Antibody Fv designs against a DUF3088 domain-containing protein from Pseudomonadota

Target: MLFLLPPGFVDQGRREFCPECAEIWGFLHYFPAIKESLDIRYEALAHPRAGLVSLLGEGKWNCPTLVLSEGAPADEAAIKTANGRRYLGSARDIARYFASLYGTPFPRGS

Starting Fv, numbered sequentially along each chain: VH: EVQLQQSGPELEKPGASVKISCKASGYTFTYYFMNWVKQSNGKSLEWIGNIYPYLDFTSYNQKFKGRATLTVDKSSSTAYMQLKSLTSEDSAVYYCARGLPLGGSLGYWGQGTTLTVSS VL: DIQMTQSPASLSASVGETVTITCRASKNIRLLVAWYQQKQGKSPQLLVYNANRLFEGVPSRFSGSGSGTQFSLKINSLQPEDFGSYYCQHSDFFTSTFGGGTKLEIK

A model of the two together, with the target as the first chain:
Amino acid sequence: MLFLLPPGFVDQGRREFCPECAEIWGFLHYFPAIKESLDIRYEALAHPRAGLVSLLGEGKWNCPTLVLSEGAPADEAAIKTANGRRYLGSARDIARYFASLYGTPFPRGS
Amino acid sequence: EVQLQQSGPELEKPGASVKISCKASGYTFTYYFMNWVKQSNGKSLEWIGNIYPYLDFTSYNQKFKGRATLTVDKSSSTAYMQLKSLTSEDSAVYYCARGLPLGGSLGYWGQGTTLTVSS
Amino acid sequence: DIQMTQSPASLSASVGETVTITCRASKNIRLLVAWYQQKQGKSPQLLVYNANRLFEGVPSRFSGSGSGTQFSLKINSLQPEDFGSYYCQHSDFFTSTFGGGTKLEIK
């Protein structure tokens, strides 16, 4: 399950987007079959982020975050655990995980 | 249902060229890599290359680079493999194959196309 | 380039036996390994992908294991339909390499 901020939101009166979430959208644009395999959910800008809190427990959780299903492969050193759930909490870690799962290129500088 | 239908057997002379087709159905053609594989005498499998129609991106095995050309026709969901400067060592069965959900784990294969190159 | 060294090249076994086929990658390829079965006169068929995941419709007597550079395909309780050729494969965005194959024959 992939949690993102919406493509647009208002912060202190200004319309904005999340650059890190946009990085993941660029990756999914390259690989639409990966996009179609994902359950993509939107969180609000403000904390608490209810979807992520319901899975990972109390905290200020980043977007983008990929929460892994129970049977998902664990061959990535950046995988973290919270509330018995495995997750990846940054665009770079998510793209590295996809590289190990699907053989896609690794993000440059990772 | 994913299906890959290849063109029929080819008989060619050394020095000629051949173009084998692979018509795909049952999926979004442009979203998946199409791979080409050579099998000599029912034994060794050699990857020739792949093409990703969504981004018009192609990769080749170095052994075939310069002789093999992979193309697609997106409107007919058809992939093509052209092989030039044929020799008797090109006599083999050639397969097209599509990956899962992406990449090179080849879940769906064409029926194969037999190429015979003889003088 | 990545090389896949598959062994053994041939194997004789009886129905009901358990066999194991191995592949060694020339460098760390994580879980990017697939296993194929090919019966004479037919196209290869995917058995295992991502090292240990069964493709749909594949009997549970097949299993894959390994990561990094060492990989195995195990067939428990061989059936008559399991005789044929087996291949491992590594693939990523740029390239793909098959092992040399293993011919599994009835004893």

All structures and binding outcomes here are computer predictions, not measurements.

Design 1. Carrying Y to W at VH position 31 and Y to F at VH position 54, the binder is predicted to attach less firmly. In CDR-H1, W31 keeps the tyrosine's contacts with target P32 and E36. In CDR-H2, F54 stays against target P32 but loses both the packing and the backbone hydrogen bond at target H29. VH P101 also leaves target Y102. The missing hydroxyl may contribute, and the starting Fv remains the baseline.

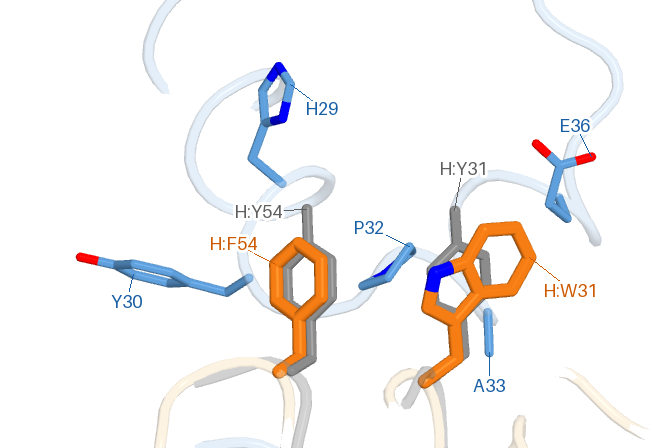
VH Y31W and Y54F near target H29, P32 and E36, with old side chains gray, new ones orange and target residues blue. Dashes in these pictures mark polar contacts in a single prediction; the text follows the consensus of the predictions, so the two can differ.

Design 2. With Y to I at VH position 52, G to Y at VH position 103 and N to I at VL position 50, predicted affinity falls sharply. VH Y52 and VL N50 normally hydrogen-bond to the backbone of target Y30 and L101, respectively, which isoleucine side chains cannot do. VH G103, which skims target Y102, also gains bulk. The variant has no reliable placement, so these explanations are tentative.

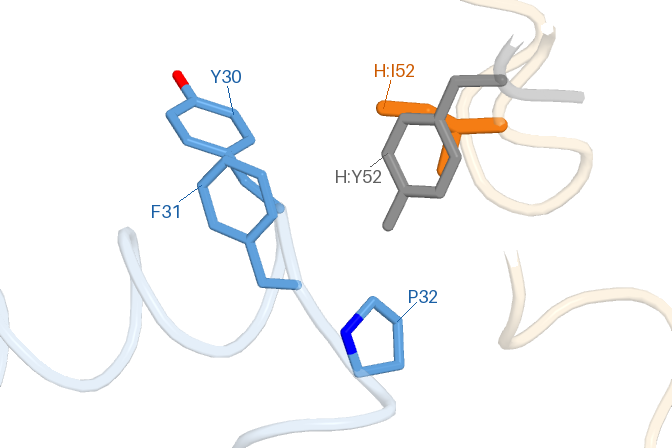
VH Y52I near target Y30, F31 and P32.

Design 3. Predicted affinity class for Y to M at VH position 54 with D to E at VL position 92: severely compromised. Methionine lacks the hydroxyl that bonds to target H29, and glutamate lengthens a CDR-L3 side chain resting on target G103. Either could matter, but the new contacts are unresolved.

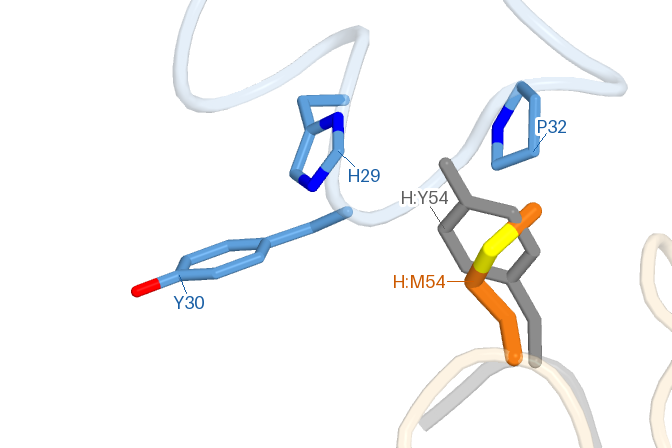
VH Y54M near target H29, Y30 and P32.

Design 4. Changing Y to G at VH position 31 and Y to D at VH position 32 probably impairs binding. The tyrosines cover target P32, A33 and E36. The model cannot settle this complex, but removing both rings and adding an acid near target E36 plausibly hurts.

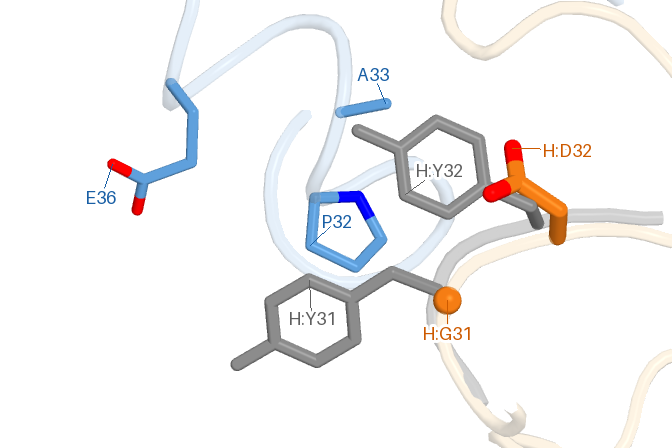
VH Y31G and Y32D near target P32, A33 and E36.

Design 5. Y to L at VH position 32 plus Y to M at VH position 52, versus the baseline: predicted advantage to the baseline. L32 only grazes target A33, while M52 trades the target Y30 hydrogen bond and F31 packing for contact with target P32. Elsewhere, VL R30 loses its salt bridge to target E76. New contacts, including VH L102 with target S37, apparently do not compensate.

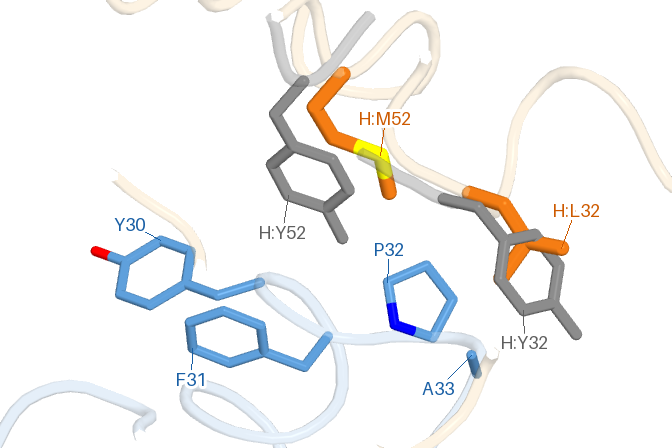
VH Y52M and Y32L near target Y30, F31, P32 and A33.

Design 6. The variant with R to K at VL position 53 and D to E at VL position 92 is predicted to be a weaker binder than the baseline. R53, in CDR-L2, only brushes target G71, A72 and P73, while D92 meets target G103. Both charges are conserved and the variant's position is uncertain, so the contacts offer no clear explanation.

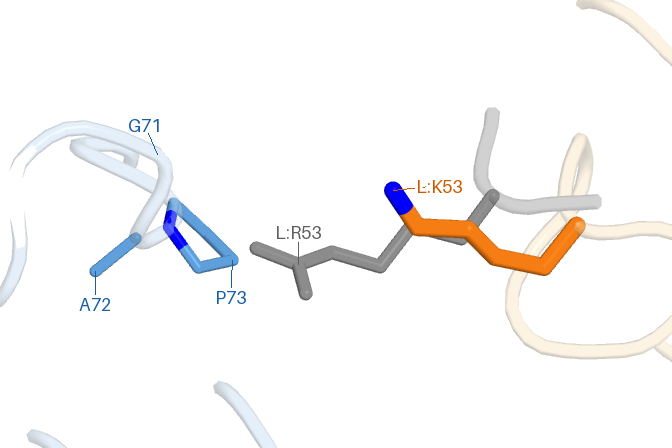
VL R53K near target G71, A72 and P73.

Design 7. Carrying Y to F at VH position 32 and Y to T at VH position 52, the binder is expected to attach far less firmly. F32 retains a ring that could cover target A33, whereas T52 seems too short to bond to target Y30 or reach F31. That makes position 52 the likelier cause, though no dependable structure confirms it.

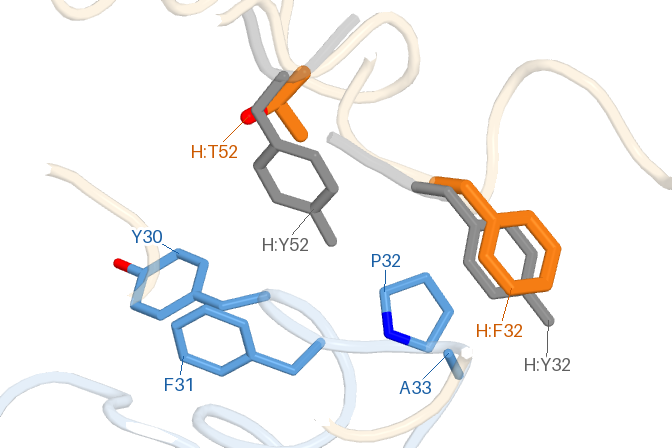
VH Y52T and Y32F near target Y30, F31, P32 and A33.

Design 8. With Y to N at VH position 52, Y to H at VH position 54 and F to G at VL position 93, computed affinity drops steeply. In the baseline, VL F93 lies against target F31 and P105 and bonds backbone to backbone with target G103. The binding geometry becomes unclear, perhaps because this ring disappears while both CDR-H2 hydrogen-bond donors shorten.

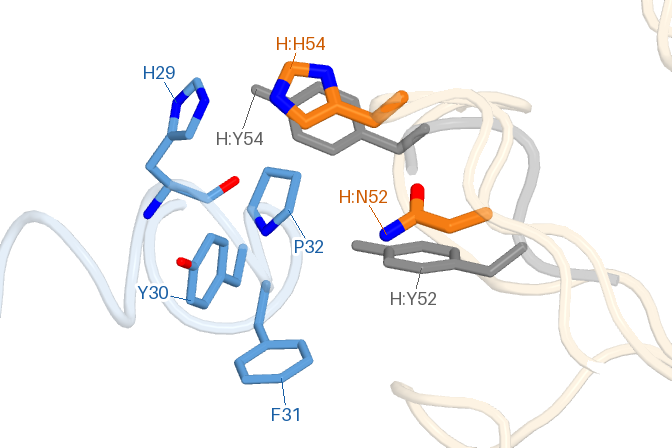
VH Y54H and Y52N near target H29, Y30, F31 and P32.

Design 9. Predicted affinity class for L to R at VL position 31 with R to F at VL position 53: essentially unaltered. R31 keeps the leucine's contact with target D75, adds a salt bridge to it and reaches target P73. F53 also settles against P73. These additions bring no evident gain, possibly because this edge is exposed to water. Neither change is kept.

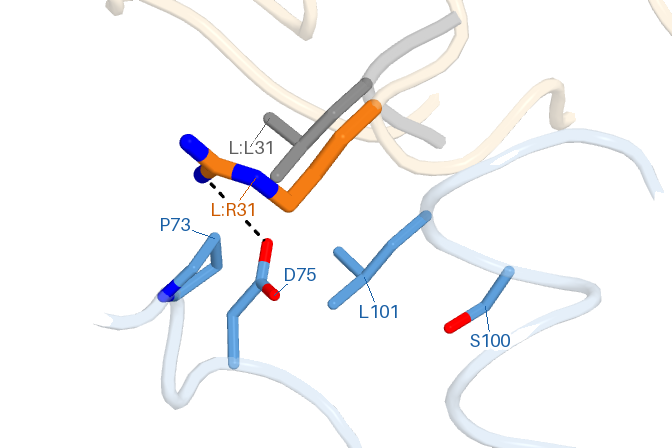
VL L31R near target P73, D75, S100 and L101.

Design 10. Changing Y to T at VH position 54, L to V at VH position 55 and L to V at VL position 31 probably impairs binding severely. The original residues meet target H29 and P32, Y30, and D75, respectively. Each replacement is shorter and may fall out of reach, although the variant cannot be placed with confidence.

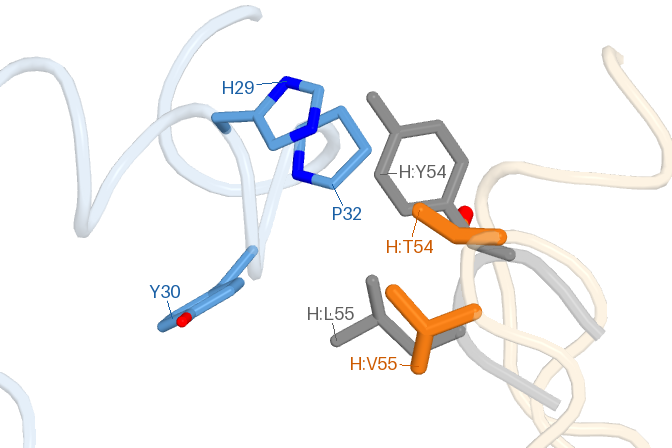
VH Y54T and L55V near target H29, Y30 and P32.

Design 11. L to N at VL position 31 plus F to I at VL position 93, versus the baseline: a large predicted advantage to the baseline. Asparagine puts a polar group beside target D75, and isoleucine may fill the space by target F31 and P105 less well than a flat ring. With no trustworthy pose, their effects cannot be separated.

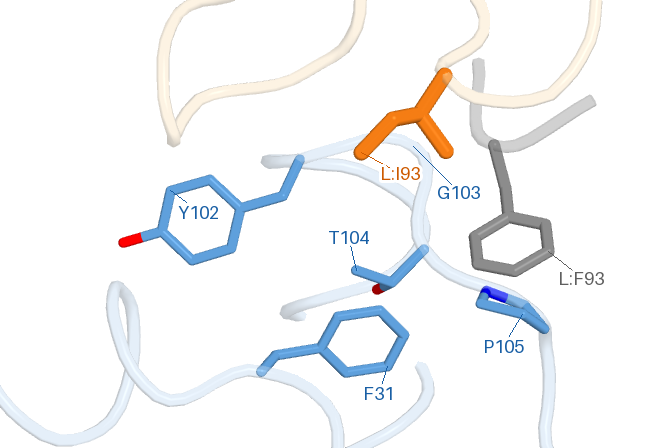
VL F93I near target F31, G103 and P105.

Design 12. The variant with Y to I at VH position 52, R to N at VL position 53 and D to S at VL position 92 is modelled as a much weaker binder. Its contacts are undetermined. As in design 2, VH I52 cannot supply the hydrogen bond to target Y30, but the charges removed near target P73 and G103 could also matter.

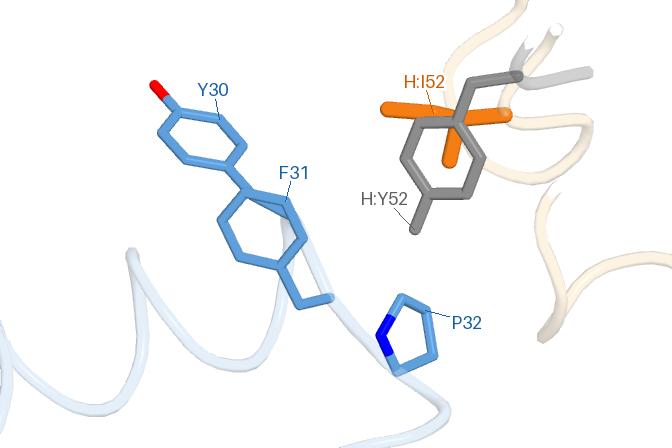
VH Y52I beside target Y30, F31 and P32.

Design 13. Carrying Y to K at VH position 32 and D to N at VL position 92, the binder should, by prediction, attach much less firmly. Lysine replaces a ring with a charge beside the nonpolar target A33, and asparagine neutralizes the acid by target G103. The first looks the poorer chemical match, but no convincing complex emerges.

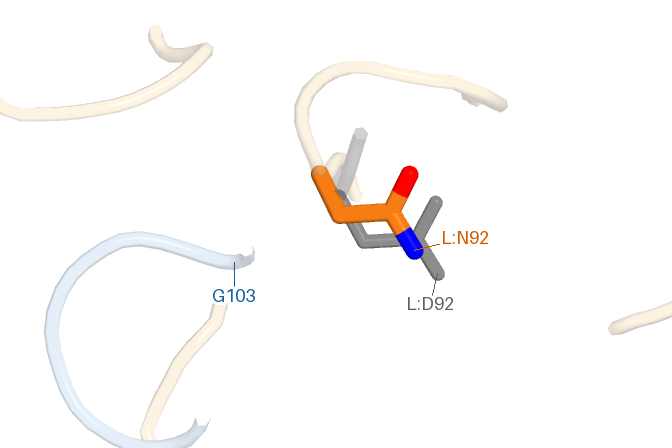
VL D92N near target G103.

Design 14. With G to P at VH position 103, R to H at VL position 30 and D to H at VL position 92, predicted affinity decreases. VL R30, in CDR-L1, pairs with target E76 and lies against target S100 and F106, despite the nearby positive target R96. Shorter, mostly neutral histidine probably cannot keep the salt bridge, and proline may constrain CDR-H3. The new arrangement is uncertain.

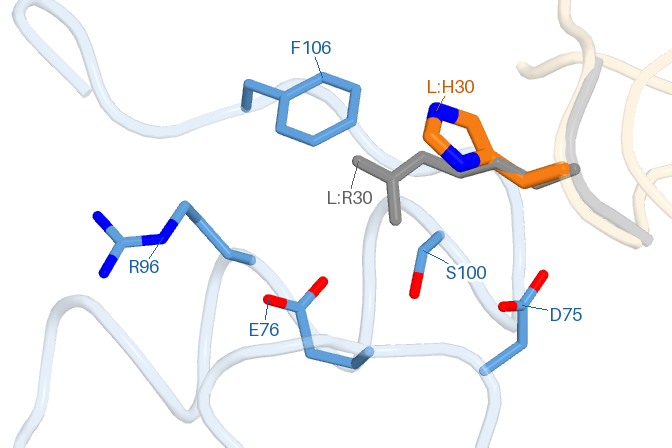
VL R30H near target E76, R96, S100 and F106.

Design 15. Predicted affinity class for P to V at VH position 101 with L to I at VH position 102: improved. In CDR-H3, V101 keeps the proline's contact with target Y102 and adds target A33 and I34. I102 keeps target F31 and I34 and adds target Y102 and T104. Together, these β-branched side chains seem to fit the hydrophobic patch more fully. This becomes the baseline.

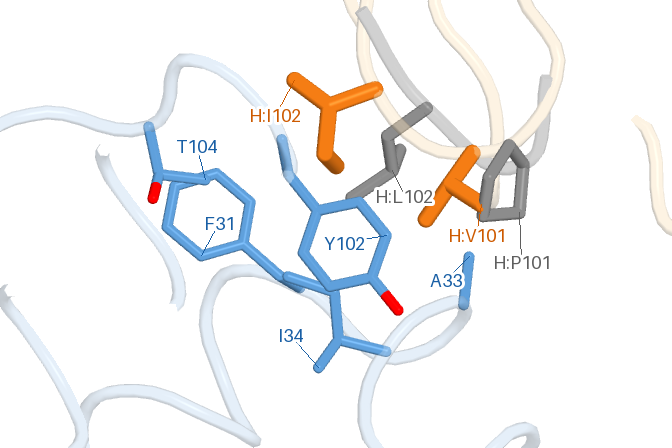
VH L102I and P101V near target F31, A33, I34, Y102 and T104.

Design 16. Changing Y to K at VH position 54, V to L at VH position 101 and L to I at VL position 31 probably weakens binding. VH K54 touches target P32 but loses the H29 hydrogen bond. VH L101, though larger than valine, loses target I34, suggesting that shape matters here. VL I31 still meets target D75, while VL R30 loses a hydrogen bond to target S100. Design 15 remains the baseline.

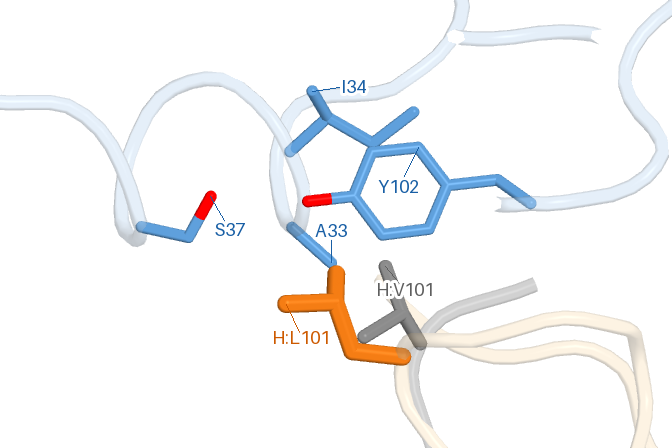
VH V101L near target A33, I34, S37 and Y102.

Design 17. F to L at VH position 33, G to Q at VH position 104 and V to L at VL position 33, versus the baseline: predicted advantage to the variant. VH Q104 lies against target Y102, where glycine made no lasting contact, and VH G103 gains a backbone hydrogen bond to the same residue. VL F94 gains target P105 as VL F93 leaves target T104. Neither position 33 holds a stable target contact before or after, so any effect there is presumably indirect. All three changes are kept.

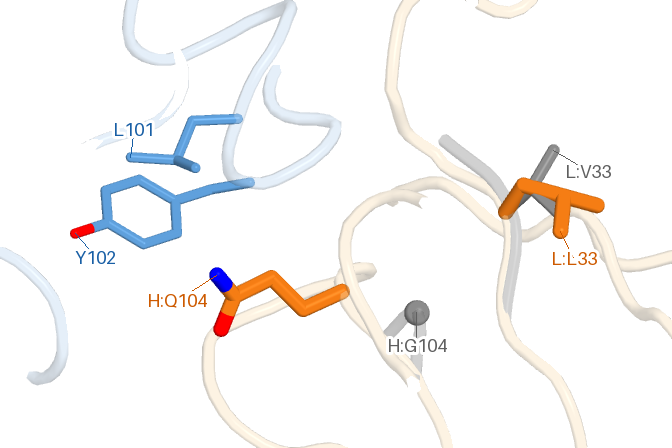
VH G104Q and VL V33L near target L101 and Y102, with the old binder laid onto the new pose.

Design 17, which includes the changes from design 15, is the best overall. It is predicted to bind far better than the starting Fv, with moderate confidence in its interface.

Final Fv: VH: EVQLQQSGPELEKPGASVKISCKASGYTFTYYLMNWVKQSNGKSLEWIGNIYPYLDFTSYNQKFKGRATLTVDKSSSTAYMQLKSLTSEDSAVYYCARGLVIGQSLGYWGQGTTLTVSS VL: DIQMTQSPASLSASVGETVTITCRASKNIRLLLAWYQQKQGKSPQLLVYNANRLFEGVPSRFSGSGSGTQFSLKINSLQPEDFGSYYCQHSDFFTSTFGGGTKLEIK

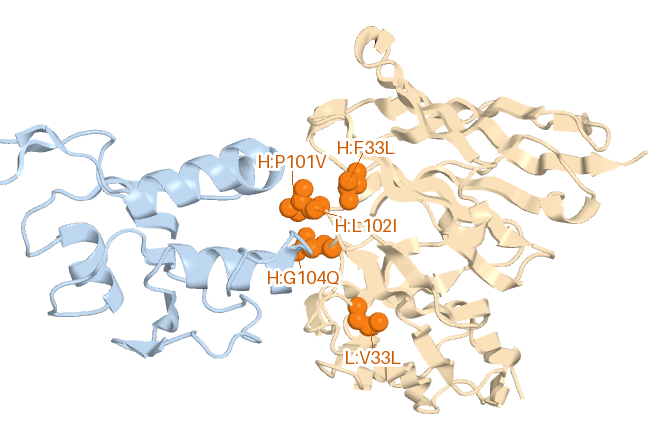
The final complex, with the target pale blue, the binder pale orange and side chains that differ from the start as orange spheres.

The predictions favor a binder that covers the target's hydrophobic F31, A33, I34 and Y102 while hydrogen-bonding to nearby backbone. In CDR-H3, that means β-branched V101 and I102, with G103 and Q104 against target Y102. They favor tyrosines at VH 52 and 54 for the backbone of target Y30 and H29, and rings at VH 31 and 32 over target P32 and A33. On VL, the favored residues are F93 against target F31, D92 beside target G103, N50 bonding to target L101 and R30 pairing with target E76.

Changes to avoid, on these predictions, are those that shorten the CDR-H2 tyrosines or remove their hydroxyls, put a charge at VH 32, take the ring from VL 93 or replace VL D92. Extra contacts around target P73 and D75 appear to offer little. Because every design combines changes, these preferences for individual positions remain inferences.